Designing an antibody against an ECF-type sigma factor

A helical surface that mixes carboxylates, lysines and exposed hydrophobic side chains poses a chemical problem. Covering its nonpolar parts releases water, but any charge buried along the way needs a partner to replace its lost hydration. Our target, a bacterial RNA polymerase ECF-type sigma factor, presents such a surface.

Target sequence: MMVNKKEQFIRTIDEHKKIIYKIVNSYCQNKEDRKDLEQEIIIQLWNSFDNYNSDYKYSTWMYRIALNVAISFYRKEKNGLLKMTFIMKNLFLK

Starting antibody Fv: VH: EVQLQQSGPELVKPGASVKMSCKASGYTSTFYRIHWNKQSHGKSLEWIGYIFASYGGTGYNHKFKGKATLTVDKSSSTAYMDVRTLTSEDSAVYYCGRSRGGIIIYWGQGTTLTVSS VL: DVLMTQTPLSLPVSLGDQASISCRSSQTPSYIPLIHNLEWYLQKPGQSPKLLIYKVSKRASGVPDRFSGSGSGTDFTLKISRVEAEDLGVYYCFQRFFSDFTFGGGTKLEIK

Folding the sequences together gives this model.
């Protein structure tokens, strides 16, 4: 029985979605930011689905992509928080 | 209060390029996606693409690949859209929209582009 | 490519009437939030669009409860139980399906 690409992707996500949630929850505490990160991870997984290397398990492939997106998301947000902290610190110091 | 301020109207000749901007203010701390949308006079909205402001990841409507280029300057909280090789079909109002929770919630006021000889 | 077909194109009503606007996806979407989103926007004359409904049926902050959204299979509906003058404008559905983002063609709500 032939399964189309979209159906295969959905089954793969459904089987392994806990990986996505675990990574998102580890890197992001704000609930709305979690939804933005989840959406971006799914988009990046979908866009790379044709390039999946069957030498790796789907779970390994998903973990690598999800982690790379989350690290990029976390580093940029952390840099923004450091900027805000520096600005606030300078406002209170003479 | 989140605000998106877009650059002013543009009147350009066919064959030129234009770069319009969308400046965000009122943010405290979030990673977010900026979407760009086109609305020709009297027509529906058309999705162009997005840029994820935190790391510059993009997605494009296939129709606009090669036509529009999305960039971001995080230090100024400004997203940019460069539209090249302009024709009269590019005349439209262009909206930026910022997502929150994966949904476009905040919209700029629009930039009117007129391409005329 | 995913198409969103929106009907009717124009919907004239009297104040106080119920209005119903339909949006149909060219592909059967999964209702899994990870891969699918469906929103409704209102664009009043001379204004930017404003969010009304997200996740098919959830009202955005400040949106009156006379607005409701629903959907099944490929079909999505926005209903206004009692149209008021402030509801005039063009309504758009907006769908994400995987990485495809698509607006419907719009429905102009006008008072007769």
């Amino acid at each position: 029985m032939m399964v189309n690409k979209k159906e295969q992707f959905i089954r793969t996500i459904d089987e392994h979605k806990k990986i996505i949630y675990k990574i998102v929850n580890s890197y992001c505490q704000n609930k709305e930011d979690r939804k933005d990160l989840e959406q971006e991870i799914i988009i990046q997984l979908w866009n790379s689905f044709d390039n999946y290397n069957s030498d790796y398990k789907y779970s390994t492939w998903m973990y690598r992509i999800a982690l790379n997106v989350a690290i990029s998301f976390y580093r940029k947000e952390k840099n923004g928080l450091l900027k805000m902290t520096f600005i606030m610190k300078n406002l209170f110091l003479k | 209060e989140v605000q998106l301020q877009q650059s002013g109207p543009e009147l350009v000749k066919p064959g030129a390029s234009v770069k319009m901007s969308c400046k965000a203010s009122g943010y405290t701390s979030t990673f977010y996606r900026i979407h760009w949308n086109k609305q020709s006079h009297g027509k529906s909205l058309e999705w162009i693409g997005y840029i994820f402001a935190s790391y510059g990841g993009t997605g494009y409507n296939h129709k606009f690949k090669g036509k529009a280029t999305l960039t971001v300057d995080k230090s100024s909280s400004t997203a940019y859209m460069d539209v090249r090789t302009l024709t009269s079909e590019d005349s439209a109002v262009y909206y930026c929209g910022r997502s929150r929770g994966g949904i476009i919630i905040y919209w700029g006021q629009g930039t009117t582009l007129t391409v005329s000889s | 490519d995913v198409l969103m077909t929106q009907t009717p194109l124009s919907l004239p009503v009297s104040l106080g009437d119920q209005a119903s606007i339909s949006c149909r996806s060219s592909q059967t979407p999964s209702y899994i939030p990870l891969i699918h989103n469906l929103e409704w926007y209102l664009q009043k004359p001379g204004q930017s669009p404003k969010l009304l409904i997200y996740k098919v049926s959830k009202r955005a902050s400040g949106v009156p409860d006379r607005f409701s959204g629903s959907g099944s299979g490929t079909d999505f509906t926005l209903k206004i139980s009692r149209v008021e003058a402030e509801d005039l404008g063009v309504y758009y559905c907006f769908q994400r399906f995987f990485s495809d983002f698509t607006f419907g063609g719009g429905t102009k709500l006008e008072i007769k």

Antibody residues carry HC or LC for the heavy or light chain, numbered sequentially along each; unprefixed residues belong to the target. All structures and binding outcomes here come from computation, with no laboratory measurement. Each design is built on and compared with the incumbent, the best so far.

At the outset, the heavy chain faces the acidic E32, D36 and E40 and the aromatic F73 and Y74. The light chain covers a largely hydrophobic patch including F9, I10, I42, I43 and W46. Both chains reach Q39.

1. HC G101S/G102A is predicted to bind better and becomes the incumbent. The CDR-H3 glycines offer backbone hydrogen bonds to D36 and Q39. These survive, while the serine adds contact with E32 and K35, and the alanine with K35, D36 and Q39. HC R33 also gains a salt bridge to D36. Small side chains plausibly fill space and restrain the loop without disturbing its backbone bonds.

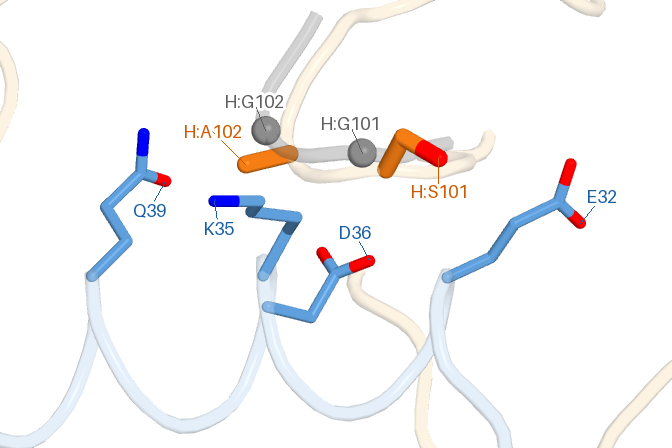
HC G101S/G102A beside E32, K35, D36 and Q39, with old side chains gray, new ones orange and target residues blue. Only one of the repeated predictions is pictured each time, with dashes for its possible hydrogen bonds; only those that persist from model to model count as bonds in the text.

2. With HC S54Q/A102D, the modelled interface deteriorates sharply. HC position 54, in CDR-H2, merely trades a glancing contact with K76 for one with F73. The aspartate keeps Q39 but loses the alanine's contacts with K35 and D36, and HC S99 loses its hydrogen bond to D36. Repulsion between neighboring carboxylates is a likely cause, though the glutamine may contribute.

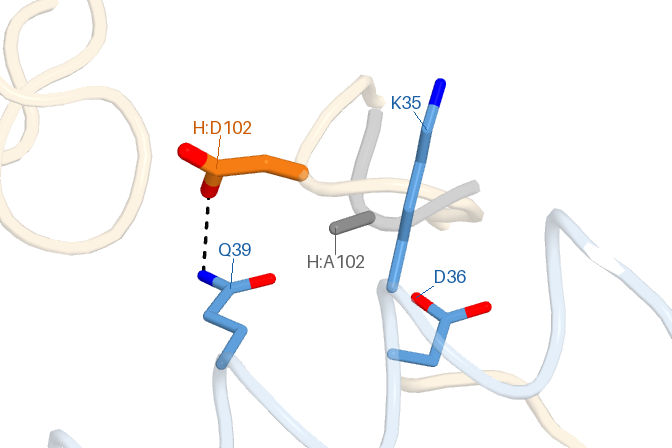
HC A102D with the target's K35, D36 and Q39.

3. HC Y50K with LC L34V/F98W is computed to be strongly unfavorable. In the incumbent, HC Y50 hydrogen-bonds to E40 and rests against I43, LC L34 meets Y21 and I42, and LC F98 lies among K6, F9, I10 and W46. The variant yields no reliable binding geometry, so its contacts cannot be read and no single substitution can be blamed.

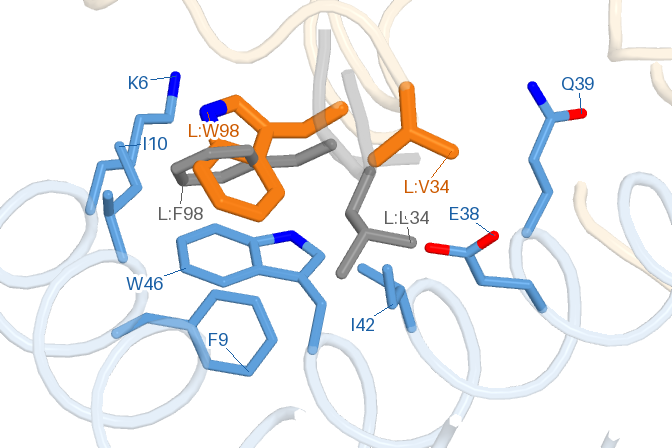
LC L34V/F98W with K6, F9, I10, E38, Q39, I42 and W46.

4. HC Y27E/Y50W/Y55F is predicted to bind much worse. HC position 27 has no steady target contact before or after. The two CDR-H2 tyrosines, however, each hydrogen-bond to E40, and their replacements do not: tryptophan keeps only I43, while phenylalanine lies against S72, F73 and K76. Leaving E40 short of donors may be costly, as may HC R33's lost salt bridge to D36.

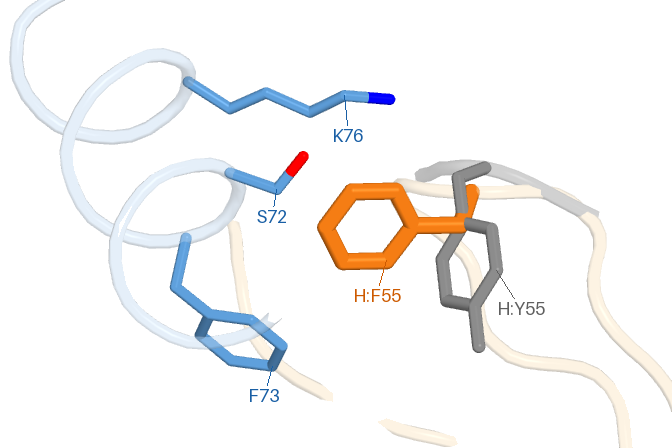
HC Y55F near S72, F73 and K76, with the old binder laid onto the new pose.

5. HC Y27H/S54L is predicted to be deleterious. The histidine finds no steady partner, and the leucine only grazes F73 where serine grazed K76. Nearby, HC R33, HC Y50 and HC Y55 all lose interactions with E40. The extra bulk may unsettle this cluster while burying little surface of its own.

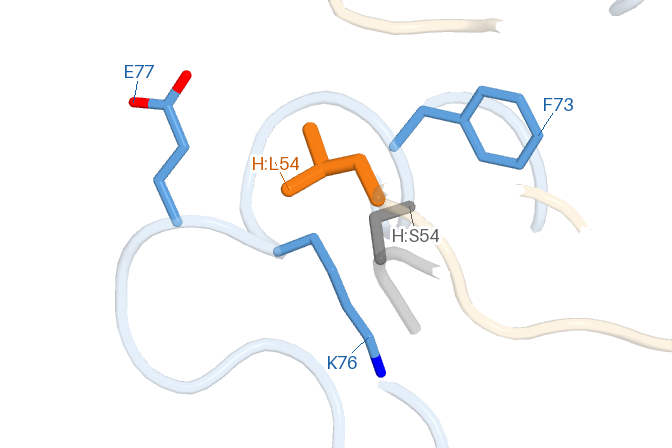
HC S54L with F73, K76 and E77.

6. For HC S54Q/S99R, predicted binding falls steeply. The glutamine now reaches R75. Arginine might seem a natural partner for D36, yet it hardly reaches the carboxylate to which HC S99 was hydrogen-bonded, and HC R33 loses its salt bridge there too. A complementary charge probably helps only where it fits. Both designs containing HC S54Q fare badly, but neither tests it alone.

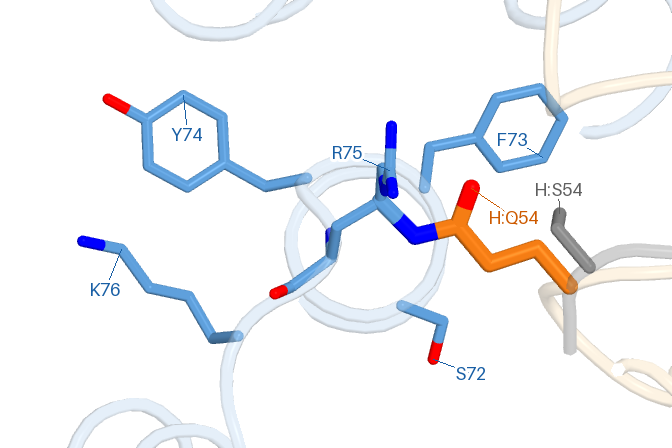
HC S54Q with S72, F73, Y74, R75 and K76.

7. HC R100P with LC F97Y/F98T is computed to be unfavorable. Proline gives up the arginine's salt bridge to E32 and only brushes E32 and D36. In CDR-L3, the tyrosine keeps K6 and adds I10, while the threonine lets go of I10 but retains K6, F9 and W46. Since the light chain largely keeps its coverage, weakened pairing with the acidic residues is a reasonable suspect.

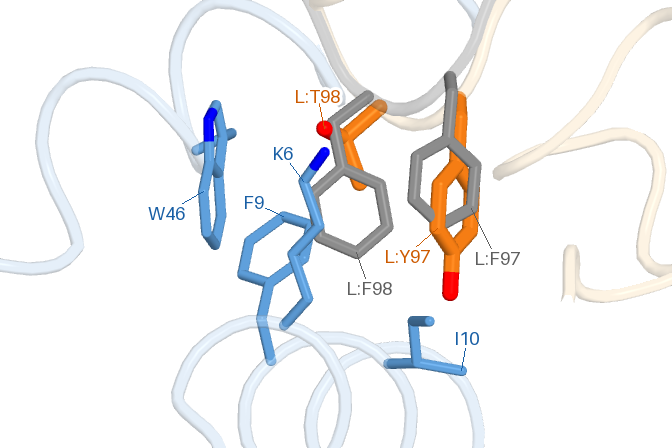
LC F97Y/F98T with K6, F9, I10 and W46.

8. HC F52W with LC F97K is predicted to be strongly deleterious. The tryptophan extends the phenylalanine's contact with E40 to D36 and F73, and even hydrogen-bonds to E40. But HC R33 loses its salt bridge to E40, and HC S99 its bond to D36. The lysine makes no steady contact where LC F97 touched K6, possibly reflecting like-charge repulsion. A larger side chain can gain contacts at its neighbors' expense.

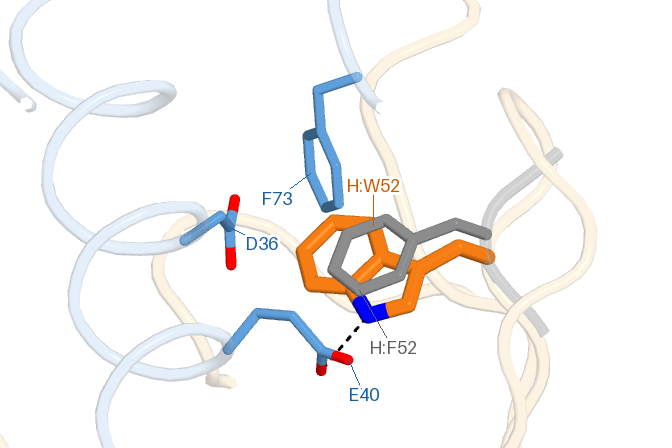
HC F52W with D36, E40 and F73.

9. With HC F31I and LC I35V/F98L, the modelled interface improves, and all three substitutions are carried forward. In CDR-H1, isoleucine keeps D33 and F73, gives up L37 and adds a backbone hydrogen bond to D33. The CDR-L1 valine contacts I10 and I42 instead of F9. The leucine retains K6, F9 and W46, while LC F97 picks up I10. Smaller hydrophobic side chains may let the loops seat better, although their individual contributions are unresolved.

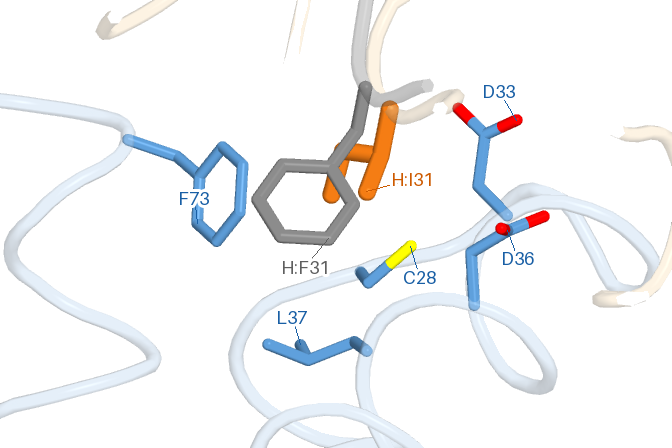
HC F31I with C28, D33, D36, L37 and F73.

10. HC I31V/R33F is predicted to be roughly neutral, so the incumbent stays. Valine contacts D33, D36, L37 and F73 but lacks the backbone bond to D33. Phenylalanine surrenders the arginine's hydrogen bonds and its salt bridges to D36 and E40, instead lying across D36, Q39, E40 and I43. Broad packing may compensate because salt bridges carry a desolvation cost that offsets part of their value.

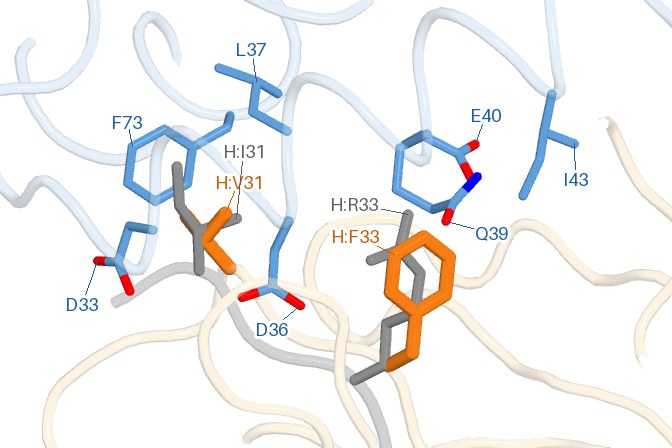
HC I31V/R33F with D33, D36, L37, Q39, E40, I43 and F73.

11. HC Y55N with LC R96F is computed to be favorable, and this pair enters the incumbent. By now HC Y55 simply rests against S72 and F73; asparagine keeps F73 and hydrogen-bonds to both the side chain and backbone of S72. LC R96 scarcely reaches Q39, whereas phenylalanine sits against Q39 and I43. Each seems better matched to its surroundings, a compact amide beside a hydroxyl and a ring beside an aliphatic surface.

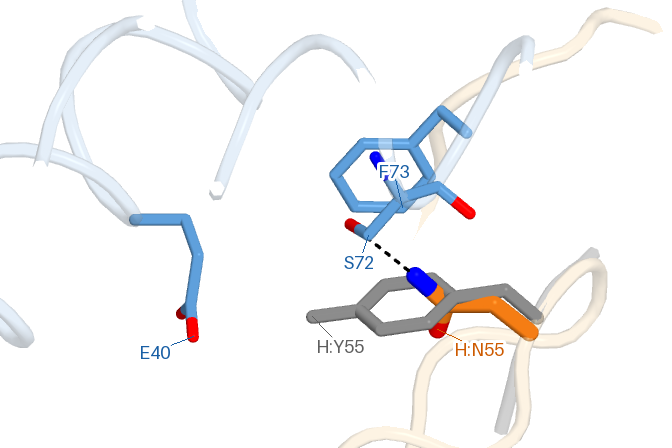
HC Y55N with E40, S72 and F73.

12. HC F52L with LC S99V/F101Y is predicted to bind far worse. Leucine keeps E40 but loses F73. Valine adds W46 to the serine's contact with I43, while tyrosine has no steady contact where LC F101 met Q39 and I43. HC T30 and HC I31 also lose their backbone bonds to D33, suggesting that these modest chemical changes shift the wider interface.

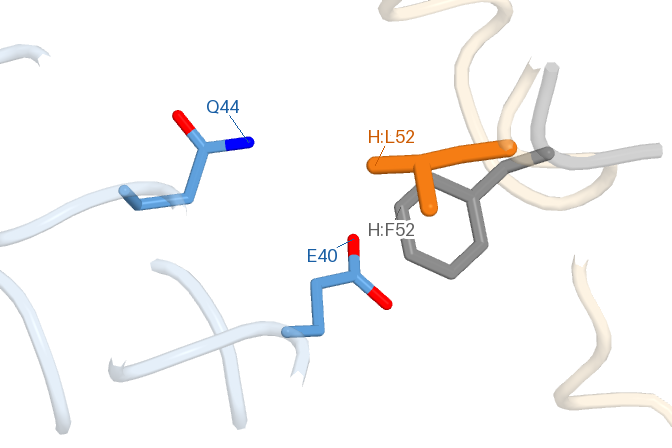
HC F52L near E40 and Q44, with the old binder laid onto the new pose.

13. Under HC T30M with LC F96N, the modelled interface deteriorates markedly. HC T30 makes a backbone hydrogen bond to D33 and touches Y74; methionine does neither, only skimming F73 and E77. Asparagine hydrogen-bonds to Q39 but abandons I43. HC I31 and HC R33 lose their bonds to D33 and D36, respectively, so both a displaced CDR-H1 and lost hydrophobic cover may contribute.

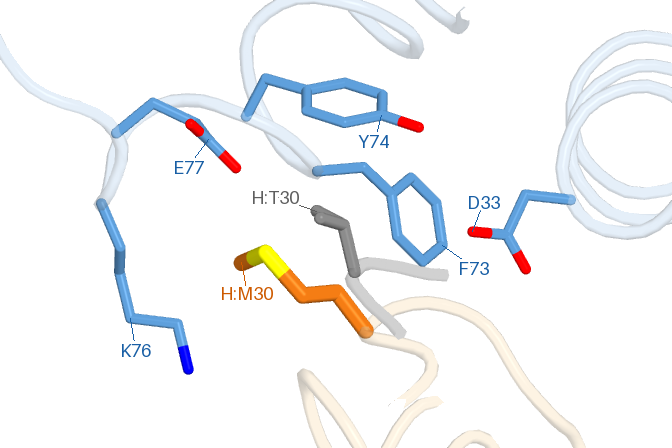
HC T30M with D33, F73, Y74, K76 and E77.

14. HC S101G with LC S30V/F101Y is computed to be highly unfavorable. Glycine preserves the backbone bond to D36 but sheds the serine's contacts with E32 and K35. Valine gains contact with E7 and I10, where serine only grazed I10. The tyrosine loses Q39 and scarcely touches I43. Its retreat here and in design 12 suggests that a hydroxyl is poorly accommodated, though LC F101Y is never isolated.

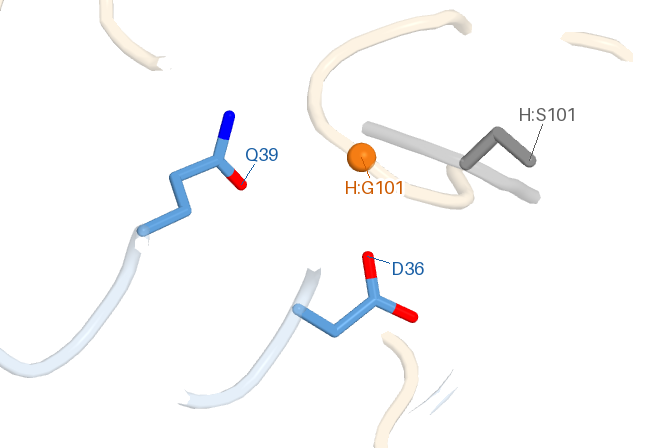
HC S101G near D36 and Q39, with the old binder laid onto the new pose.

15. HC R33S/F52Y/N55R is predicted to bind worse. Serine makes no steady contact, leaving the arginine's interactions with D36, Q39 and E40 behind. Tyrosine keeps E40, exchanges F73 for I43 and hydrogen-bonds to Q39. The new arginine touches S72 without the asparagine's hydrogen bonds. Comparison with design 10 suggests that HC position 33 can spare its charge more easily than its bulk, although the accompanying substitutions differ.

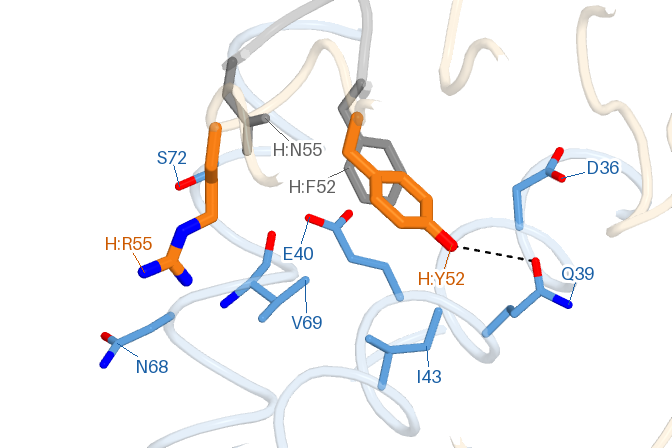
HC F52Y/N55R near D36, Q39, E40, I43, N68, V69 and S72, with the old binder laid onto the new pose.

The best overall is design 11, which combines HC F31I/Y55N/G101S/G102A with LC I35V/R96F/F98L. It is predicted to bind far better than the starting antibody, and its interface is modelled with confidence.

Final Fv: VH: EVQLQQSGPELVKPGASVKMSCKASGYTSTIYRIHWNKQSHGKSLEWIGYIFASNGGTGYNHKFKGKATLTVDKSSSTAYMDVRTLTSEDSAVYYCGRSRSAIIIYWGQGTTLTVSS VL: DVLMTQTPLSLPVSLGDQASISCRSSQTPSYIPLVHNLEWYLQKPGQSPKLLIYKVSKRASGVPDRFSGSGSGTDFTLKISRVEAEDLGVYYCFQFFLSDFTFGGGTKLEIK

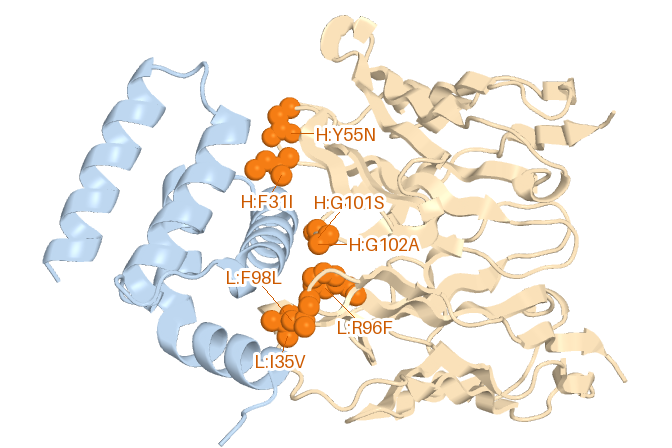
The final complex, with the target pale blue, the binder pale orange and side chains that differ from the start as orange spheres.

Along this target's acidic face, the predictions favor well-placed hydrogen bond donors. HC S99 and the backbones of HC S101 and HC A102, all small residues, serve D36; HC T30 and HC I31 bond to D33 through their backbones; HC Y50 serves E40, and HC R100 pairs with E32. HC position 33 appears to need a large side chain, with arginine or possibly phenylalanine. Around S72 and F73, the preferred combination is a compact amide at HC N55 with hydrophobic cover from HC I31 and HC F52.

On the hydrophobic patch, the predictions favor moderate aliphatic side chains at LC L34, LC V35 and LC L98, and phenylalanines at LC positions 96 and 101 over Q39 and I43, with LC F97 on I10. With the caution that substitutions are only tested in groups, they argue against a carboxylate beside D36, extra bulk at HC positions 30, 54 and 99, tyrosine at LC position 101, and new contacts that displace the existing bonds to D33 and D36 without replacing them.